# A nanobody against a Methylobacterium recombinase domain protein

Our target was the resolvase/invertase-type recombinase catalytic domain-containing protein from Methylobacterium.

Target sequence: MSFIVTARHTARDVSFQRGSMLAALEQALTLVSSGMEGVLIRDSSGRSHTPAEFSRALLDARTGKETARPISRAA

Starting nanobody, numbered sequentially along the chain: QVQLAESGGGLVQPGGSLRLSCSASGGTSLIFFMGWYRQAPGKQRELVASISIVDPGYTNYADSVKGRFTISRDNVEKRVYLEMNNLKPEDTAVYYCNAYAVSGDYWGQGTQVTVSS

Backbone model:
């Protein structure tokens, strides 16, 4: 599975590819802590999540709770 | 490596209360979630409660404990609590602290909770 973590600093966009939900969330939180704006995690279906939304969906999936914004984990 | 230390288990009468504590130490891994699972004899380990470390206030509970158990975190340290009220015999189990980090799952050694007359 593949996740694209994107962010913006001033007029510049950055993009990172990560191979797991945990690595994607870690990268996203690192970008937030460094002052980046518009941090999003795009899943394999092309749906974008904020770091908070991604974190909640990850916990929901792990604990068996149904979530309103599921994360696509298709290869 | 994340190391987890649990305390607070014991023997209590039905309707009683206990408070479990778990502290995380060691390593530099980012912890995303902490929580409690339990395992009764002959049963699979099951979720009790989990709390997000990165989105404070977001929690999940097993249906069987909603309204009776509360998970919370210490704002200053990597520590979580499970406040267990109105305990029932079916809550009898070994309770395990869990931390879910970028490097994977970590588990405590477990603390026994026994609810019996």
């Amino acid at each position: 599975m593949s996740f694209i973590v994107t962010a913006r600093h001033t007029a510049r966009d950055v993009s990172f590819q990560r191979g797991s939900m945990l690595a994607a969330l870690e990268q996203a939180l690192t970008l937030v802590s460094s002052g980046m704006e518009g941090v999003l995690i795009r899943d394999s279906s092309g749906r974008s999540h904020t770091p908070a939304e991604f974190s909640r969906a990850l916990l929901d999936a792990r604990t068996g709770k149904e979530t309103a914004r599921p994360i696509s984990r298709a290869a | 490596q994340v190391q987890l230390a649990e305390s607070g288990g014991g023997l209590v009468q039905p309707g009683g209360s206990l408070r479990l504590s778990c502290s995380a130490s060691g390593g530099t891994s980012l912890i995303f979630f902490m929580g409690w699972y339990r395992q009764a004899p002959g049963k699979q380990r099951e979720l009790v409660a989990s709390i997000s470390i990165v989105d404070p206030g977001y929690t999940n509970y097993a249906d069987s404990v909603k309204g009776r158990f509360t998970i919370s975190r210490d704002n200053v340290e990597k520590r979580v609590y499970l406040e267990m009220n109105n305990l029932k015999p079916e809550d009898t189990a070994v309770y395990y602290c869990n931390a879910y980090a970028v490097s994977g799952d970590y588990w405590g050694q477990g603390t026994q909770v026994t609810v019996s007359s």

Every structure here, and every verdict on whether a mutation helped, hurt or left binding alone, came from computation rather than measurement.

## The binding loops and the target's helices

We begin with Ser52Gly/Asp55Gln, both in the nanobody's CDR2, where the predicted effect was strongly negative. In the starting design, our baseline, Ser52 only grazed the target's Ser55 and Leu59, while Asp55 formed a salt bridge with the target's Arg56. The variant could not be placed reliably on the target. Glutamine has no charge to offer an arginine, and glycine can loosen a loop, so either mutation could have been responsible.

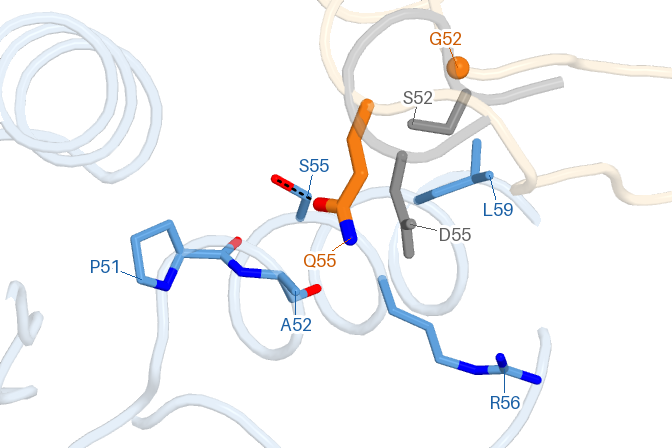
Ser52Gly/Asp55Gln near target residues Ala52, Ser55, Arg56 and Leu59, with old side chains in gray, new ones in orange and the target's residues in blue. These views use one predicted model apiece and draw its polar contacts as dashes; the description keeps to bonds found in a majority of the models.

Phe33Trp/Asp105Arg had a negative predicted effect. Phe33, in CDR1, had rested against the target's Ser55, Leu58 and Leu59, and Asp105, in CDR3, had paired with its Arg62. No trustworthy pose emerged, so we can only infer the cause. Tryptophan may have been too bulky, or replacing the aspartate with arginine may have turned attraction into repulsion.

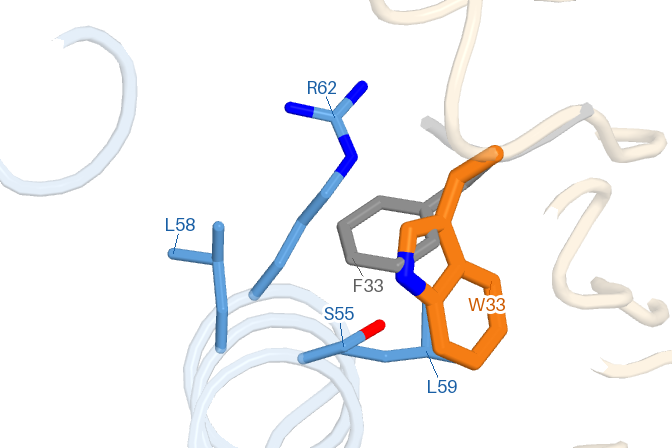
Phe33Trp, laid onto the earlier design's pose, with target residues Ser55, Leu58, Leu59 and Arg62.

For Phe32Asn/Asn98Gln, the prediction was also negative. The ring of Phe32 in CDR1 had covered a largely greasy helical patch of the target, made of Leu22, Leu25, Glu26 and Leu29. Asn98 in CDR3 had hydrogen-bonded to the target's Arg62. The variant's placement was uncertain. A small polar amide is a poor cover for leucines, though the longer side chain at position 98 may also have contributed.

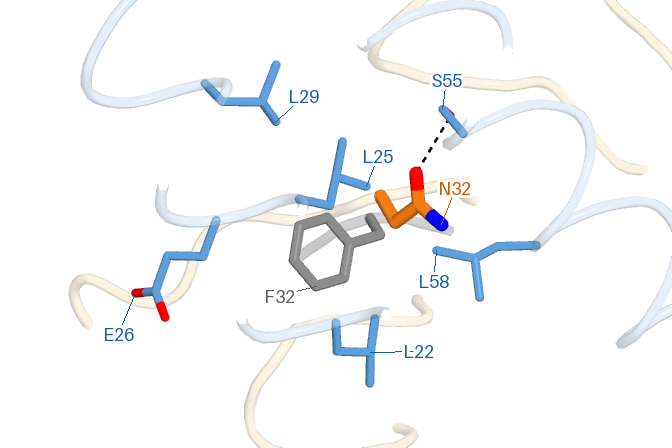
Phe32Asn with target residues Leu22, Leu25, Glu26 and Leu29.

With Phe32Leu/Val54Ile, the predicted effect was neutral, and the baseline stayed. Of the patch that Phe32 had covered, leucine kept only the target's Leu25. Meanwhile, isoleucine at CDR2 position 54 extended the valine's contact with the target's Leu29 to include Leu25 and Ser55. Perhaps one hydrophobic side chain made up for what the other gave away.

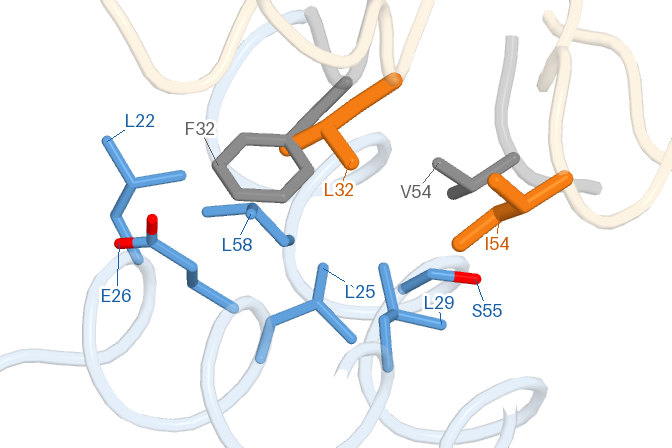
Phe32Leu/Val54Ile with target residues Leu22, Leu25, Glu26, Leu29 and Ser55.

Then came a single mutation, Asn98Asp, with a negative predicted effect. The nanobody's hydrogen bond to the target's Arg62 became a salt bridge, which sounds attractive, so the contacts don't explain this result. One possibility is that Arg62, already paired with the nanobody's Asp105 in the baseline, could not repay the cost of stripping water from another carboxylate.

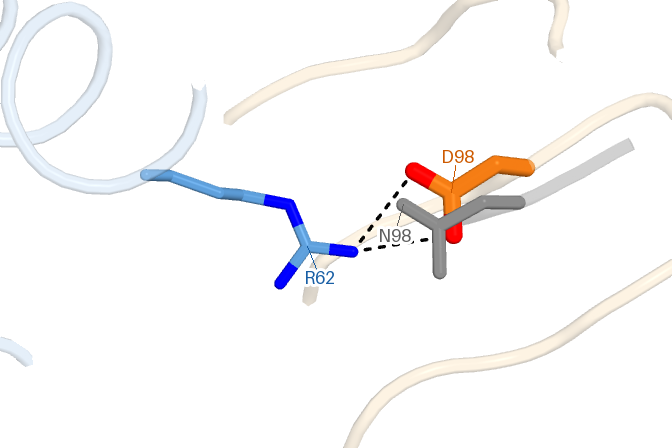
Asn98Asp with the target's Arg62.

Ser52Asn, again a single mutation, had a positive predicted effect and became the baseline. Where the CDR2 serine had only brushed the target, the longer asparagine made a hydrogen bond to the target's Ser55. Elsewhere, the nanobody's Phe33 gained contact with the target's Arg62, and its Asp55 with the target's Ala52. The amide probably helped seat the surrounding loops as well as adding a bond of its own.

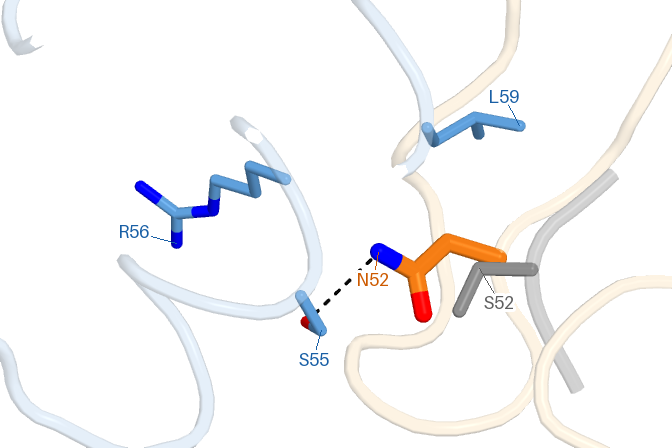
Ser52Asn with target residues Ser55, Arg56 and Leu59.

## CDR3 beside the target's Leu22 and Arg62

On this baseline, Thr59Asp/Tyr100Gly came out negative in the prediction. Tyr100 in CDR3 had lain against both Leu22 and Arg62 of the target, and glycine left just a faint touch on Arg62. In CDR2, Thr59 had skimmed the target's Lys65, but aspartate found no lasting partner despite its complementary charge. Losing the tyrosine's surface seems the likelier cause, although the mutations were not separated.

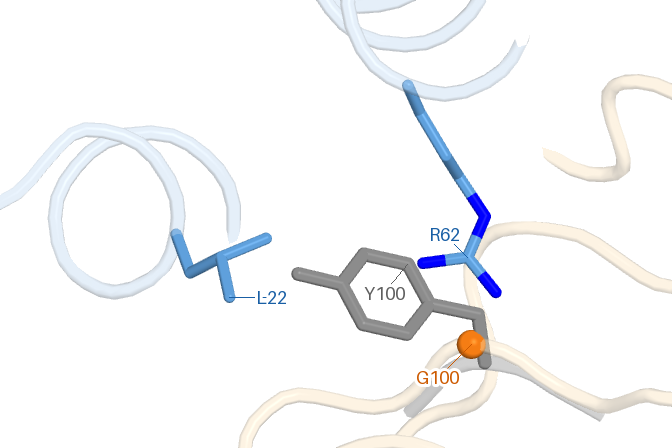
Tyr100Gly with target residues Leu22 and Arg62.

The predicted effect of Tyr100Arg alone was strongly negative, and the nanobody no longer had a dependable pose. Think about where the tyrosine had been, between the target's Leu22 and Arg62. An arginine there would bring positive charge next to a hydrophobic side chain and next to another positive charge, and presumably suited neither.

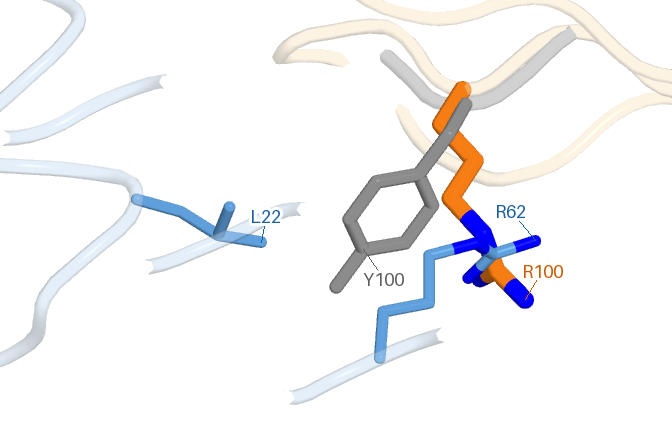
Tyr100Arg, laid onto the earlier design's pose, with target residues Leu22 and Arg62.

Ser50Trp/Tyr100Ile likewise had a large negative predicted effect. Ser50 in CDR2 had sat just within reach of the target's Leu59 and Thr63, and a tryptophan might have crowded that space. Isoleucine kept position 100 hydrophobic but removed the ring that had met the target's Leu22 and Arg62. With no clear pose, this variant alone could not tell us which mattered.

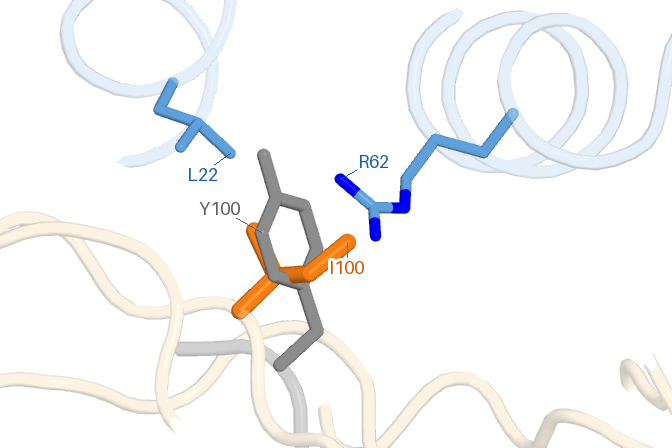
Tyr100Ile with target residues Leu22 and Arg62.

For Leu30Arg/Tyr100Ile, the predicted effect was positive, and both mutations entered the baseline. In CDR1, Arg30 kept the leucine's contacts with the target's Glu26 and Leu29 and added a salt bridge to Glu26. Arginine can do both because its charge sits at the end of a long hydrocarbon stem. Ile100 still reached the target's Leu22 and Arg62, although some contacts elsewhere went, including the hydrogen bond from the nanobody's Asn98 to Arg62.

We cannot divide the credit between these mutations. But isoleucine was evidently acceptable here, which points to Ser50Trp as the trouble in the previous variant.

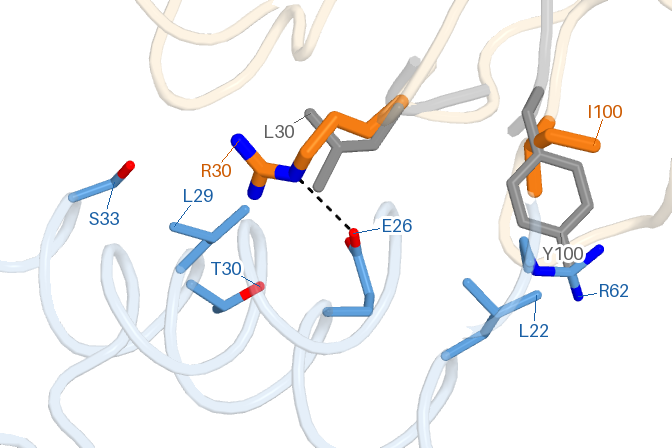
Leu30Arg/Tyr100Ile with target residues Leu22, Glu26, Leu29 and Arg62.

## CDR1 and CDR2 around the target's Glu26, Leu29 and Ser55

Val54Ile, now on its own, had a negative predicted effect. The isoleucine kept the valine's contact with the target's Leu29 and added one with its Ser55, so the contacts offer no explanation. Notice that touching more of the target did not guarantee a better prediction.

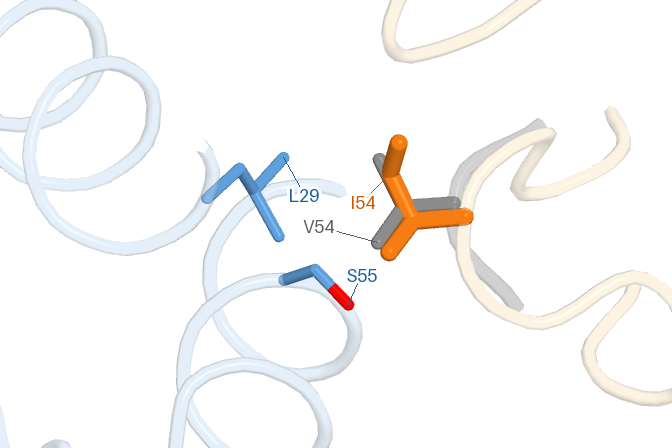
Val54Ile with target residues Leu29 and Ser55.

With Arg30Pro, the prediction was sharply negative. Proline lost the salt bridge to the target's Glu26 and the contact with its Leu29, leaving only a slight brush against Glu26. The nanobody's Asn52 picked up a hydrogen bond to the backbone of the target's Ser55, but that did not compensate. Proline lacks arginine's reach and charge, and its rigid ring may also have distorted CDR1.

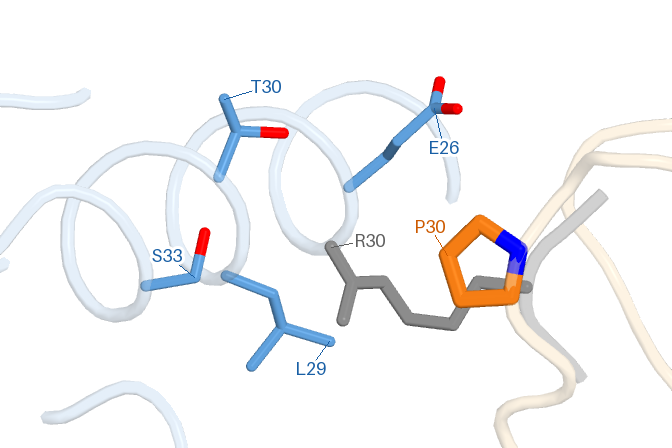
Arg30Pro with target residues Glu26, Leu29, Thr30 and Ser33.

Arg30Glu/Asn52Gln gave a strongly negative predicted effect, with no credible placement on the target. Glutamate put a negative charge where arginine had paired with the target's Glu26. Glutamine lengthened the side chain that had hydrogen-bonded to the target's Ser55. Charge repulsion is an obvious suspect, but a misplaced amide could have added to it.

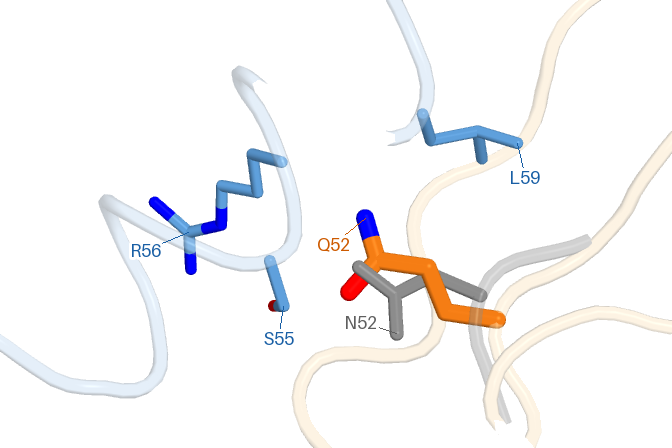
Asn52Gln, laid onto the earlier design's pose, with target residues Ser55, Arg56 and Leu59.

The predicted effect of Thr28Ser/Val54Ile was neutral, so neither mutation was kept. Position 28 in CDR1 made no persistent contact with the target as either threonine or serine, and Ile54 simply met the target's Leu29 as valine had. Across its appearances so far, Val54Ile had been neutral in company and negative alone, giving us no reason to prefer the larger residue.

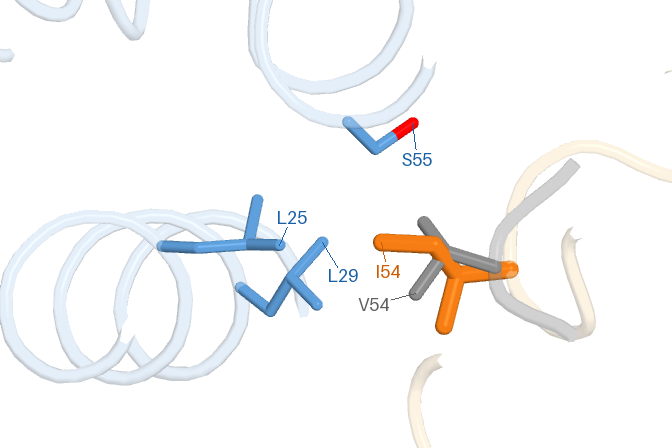
Val54Ile with target residues Leu25, Leu29 and Ser55.

For Arg30Lys/Ile100Glu, the predicted effect was heavily negative, and the pose was unresolved. Lysine preserved the positive charge that had paired with the target's Glu26, though without arginine's broad hydrogen-bonding head. Glutamate might have paired with the target's Arg62, but it also replaced the hydrophobic partner of the target's Leu22. That looks like the more disruptive mutation and would fit the result for Tyr100Arg, but it was not isolated.

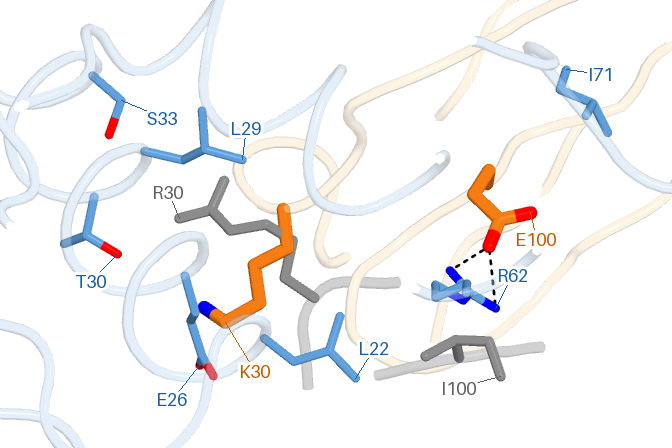
Arg30Lys/Ile100Glu with target residues Leu22, Glu26, Leu29 and Arg62.

Arg30Phe/Asn52Ser was negative in its predicted effect. Phe30 still leaned on the target's Leu29 but gave up Glu26, salt bridge included. Interestingly, the restored Ser52 did hydrogen-bond to the target's Ser55 this time, while the nanobody's Phe33 lost contact with the target's Arg62. So that hydrogen bond was not unique to asparagine, and the missing salt bridge or altered seating may explain the decline.

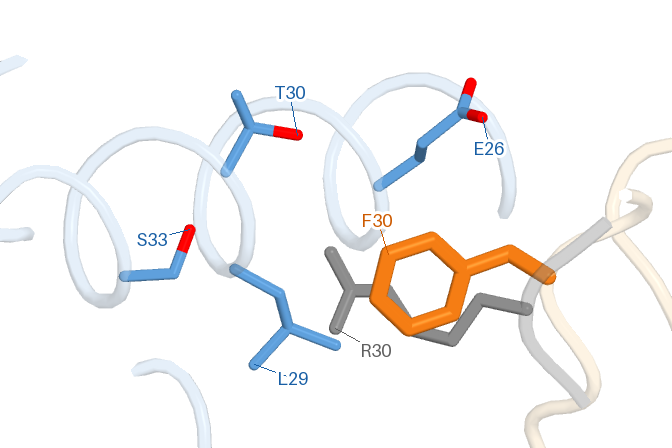
Arg30Phe with target residues Glu26, Leu29, Thr30 and Ser33.

## The rim and the hydrophobic centre

Thr28Ser/Ala101Arg had a positive predicted effect, and both mutations joined the baseline. Ser28 stayed clear of the target, and Arg101 in CDR3 only grazed the target's Leu22, as alanine had. Elsewhere, the nanobody's Arg30 gained a hydrogen bond to the backbone of the target's Glu26, while its Val102 lost contact with Leu22. The mutated residues' own contacts don't explain the gain. It may have come indirectly through loop shape, and neither mutation was tested alone.

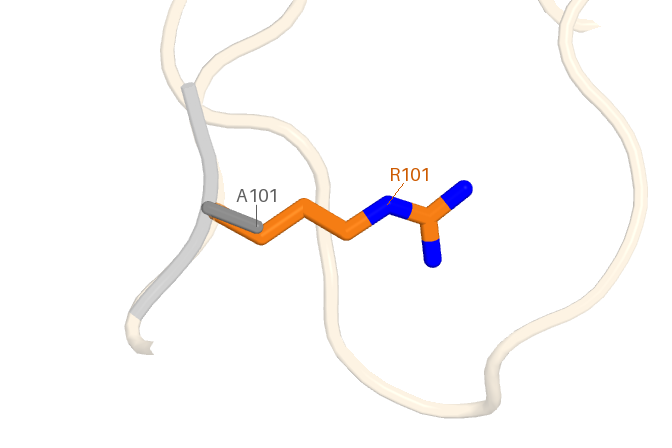
Ala101Arg, with no target residue close enough to be drawn.

With Val102Lys/Gly104Tyr, both in CDR3, the predicted effect was strongly negative. Lys102 lay against the target's Glu26, as valine had, without forming a salt bridge. Gly104 had lightly touched the target's Leu22, whereas tyrosine made no stable contact. The nanobody's Arg30 also lost its hydrogen bond to the Glu26 backbone. Perhaps the lysine disturbed Arg30, or perhaps the loop needed glycine's flexibility.

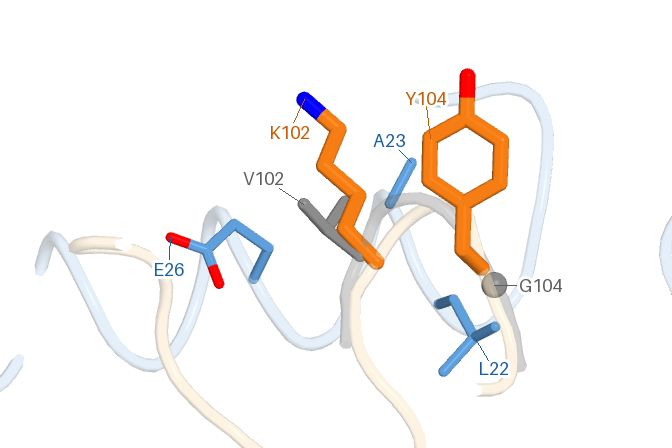
Val102Lys/Gly104Tyr with target residues Leu22, Ala23 and Glu26.

Phe32Leu/Asp55Asn had a large negative predicted effect, and the nanobody shifted on the target. Leu32 kept the target's Leu22 and Glu26 but lost Leu25 and Leu29. Asn55 gave up the aspartate's salt bridge to the target's Arg56 and its contact with Ala52, ending up loosely beside the target's Leu29, Val32 and Ser33. The nanobody's Arg30 traded its hold on Glu26 and Leu29 for a hydrogen bond to the target's Thr30.

Phe32Leu had been tolerated earlier, so suspicion falls on the lost charge at position 55. That earlier variant, however, had a different baseline and also carried Val54Ile.

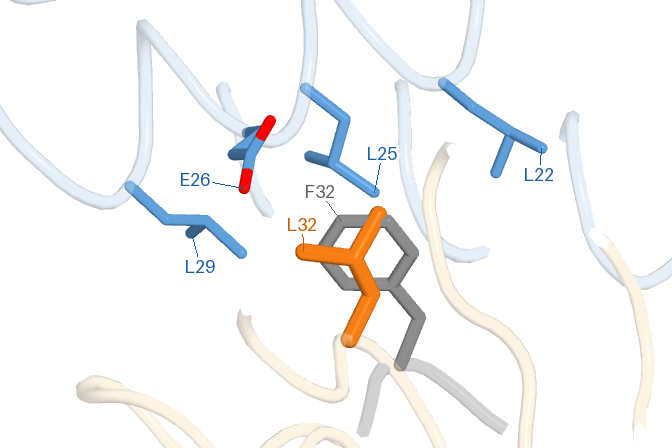
Phe32Leu with target residues Leu22, Leu25, Glu26 and Leu29.

## The interface as a whole

The best design overall carried Thr28Ser/Leu30Arg/Ser52Asn/Tyr100Ile/Ala101Arg. Its predicted binding was far better than that of the starting nanobody, and its interface was modelled with confidence.

Final sequence: QVQLAESGGGLVQPGGSLRLSCSASGGSSRIFFMGWYRQAPGKQRELVASINIVDPGYTNYADSVKGRFTISRDNVEKRVYLEMNNLKPEDTAVYYCNAIRVSGDYWGQGTQVTVSS

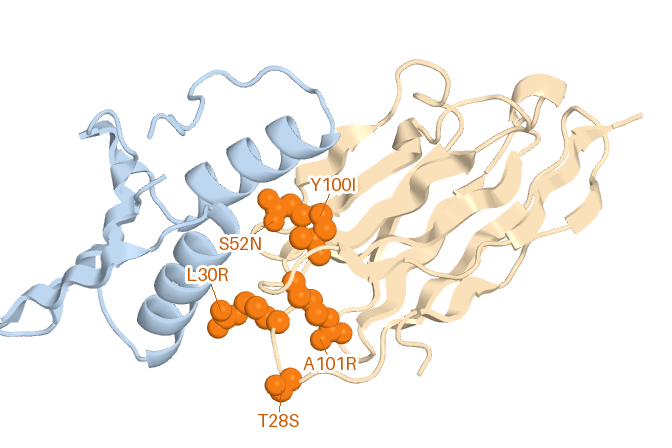
The whole final complex, with the target in pale blue, the nanobody in pale orange and the side chains that differ from the start as orange spheres.

So what did this target want from a binder? First, the predictions favored hydrophobic cover for its helical leucines. The nanobody's Phe32 spanned the target's Leu22, Leu25 and Leu29, Phe33 met Leu58 and Leu59, and Val54 met Leu29. Position 100, between the target's Leu22 and Arg62, accepted isoleucine or tyrosine, while variants with glycine or a charge there fared worse.

Second, they favored matching charges around that centre: the nanobody's Arg30 for the target's Glu26, Asp55 for Arg56, and Asp105 for Arg62. The evidence for the aspartates was less direct, since each was only changed alongside another residue.

Third, they favored asparagine at nanobody position 52, facing the target's Ser55, the one gain traced to a single mutation. The nanobody's Tyr58 and framework Asn60 also hydrogen-bonded to the target's Asp60, with Asn60 reaching Thr63 too, though neither was varied.

As for what to avoid, the predictions went against proline at nanobody position 30, aspartate at 98 and arginine at 100, and gave no support to isoleucine at 54. Less certainly, they disfavored tryptophan at 33 or 50, a small polar residue at 32, and lysine at 102 together with tyrosine at 104. They favored keeping the hydrophobic centre covered and the existing charge pairs intact over simply adding bulk or charge.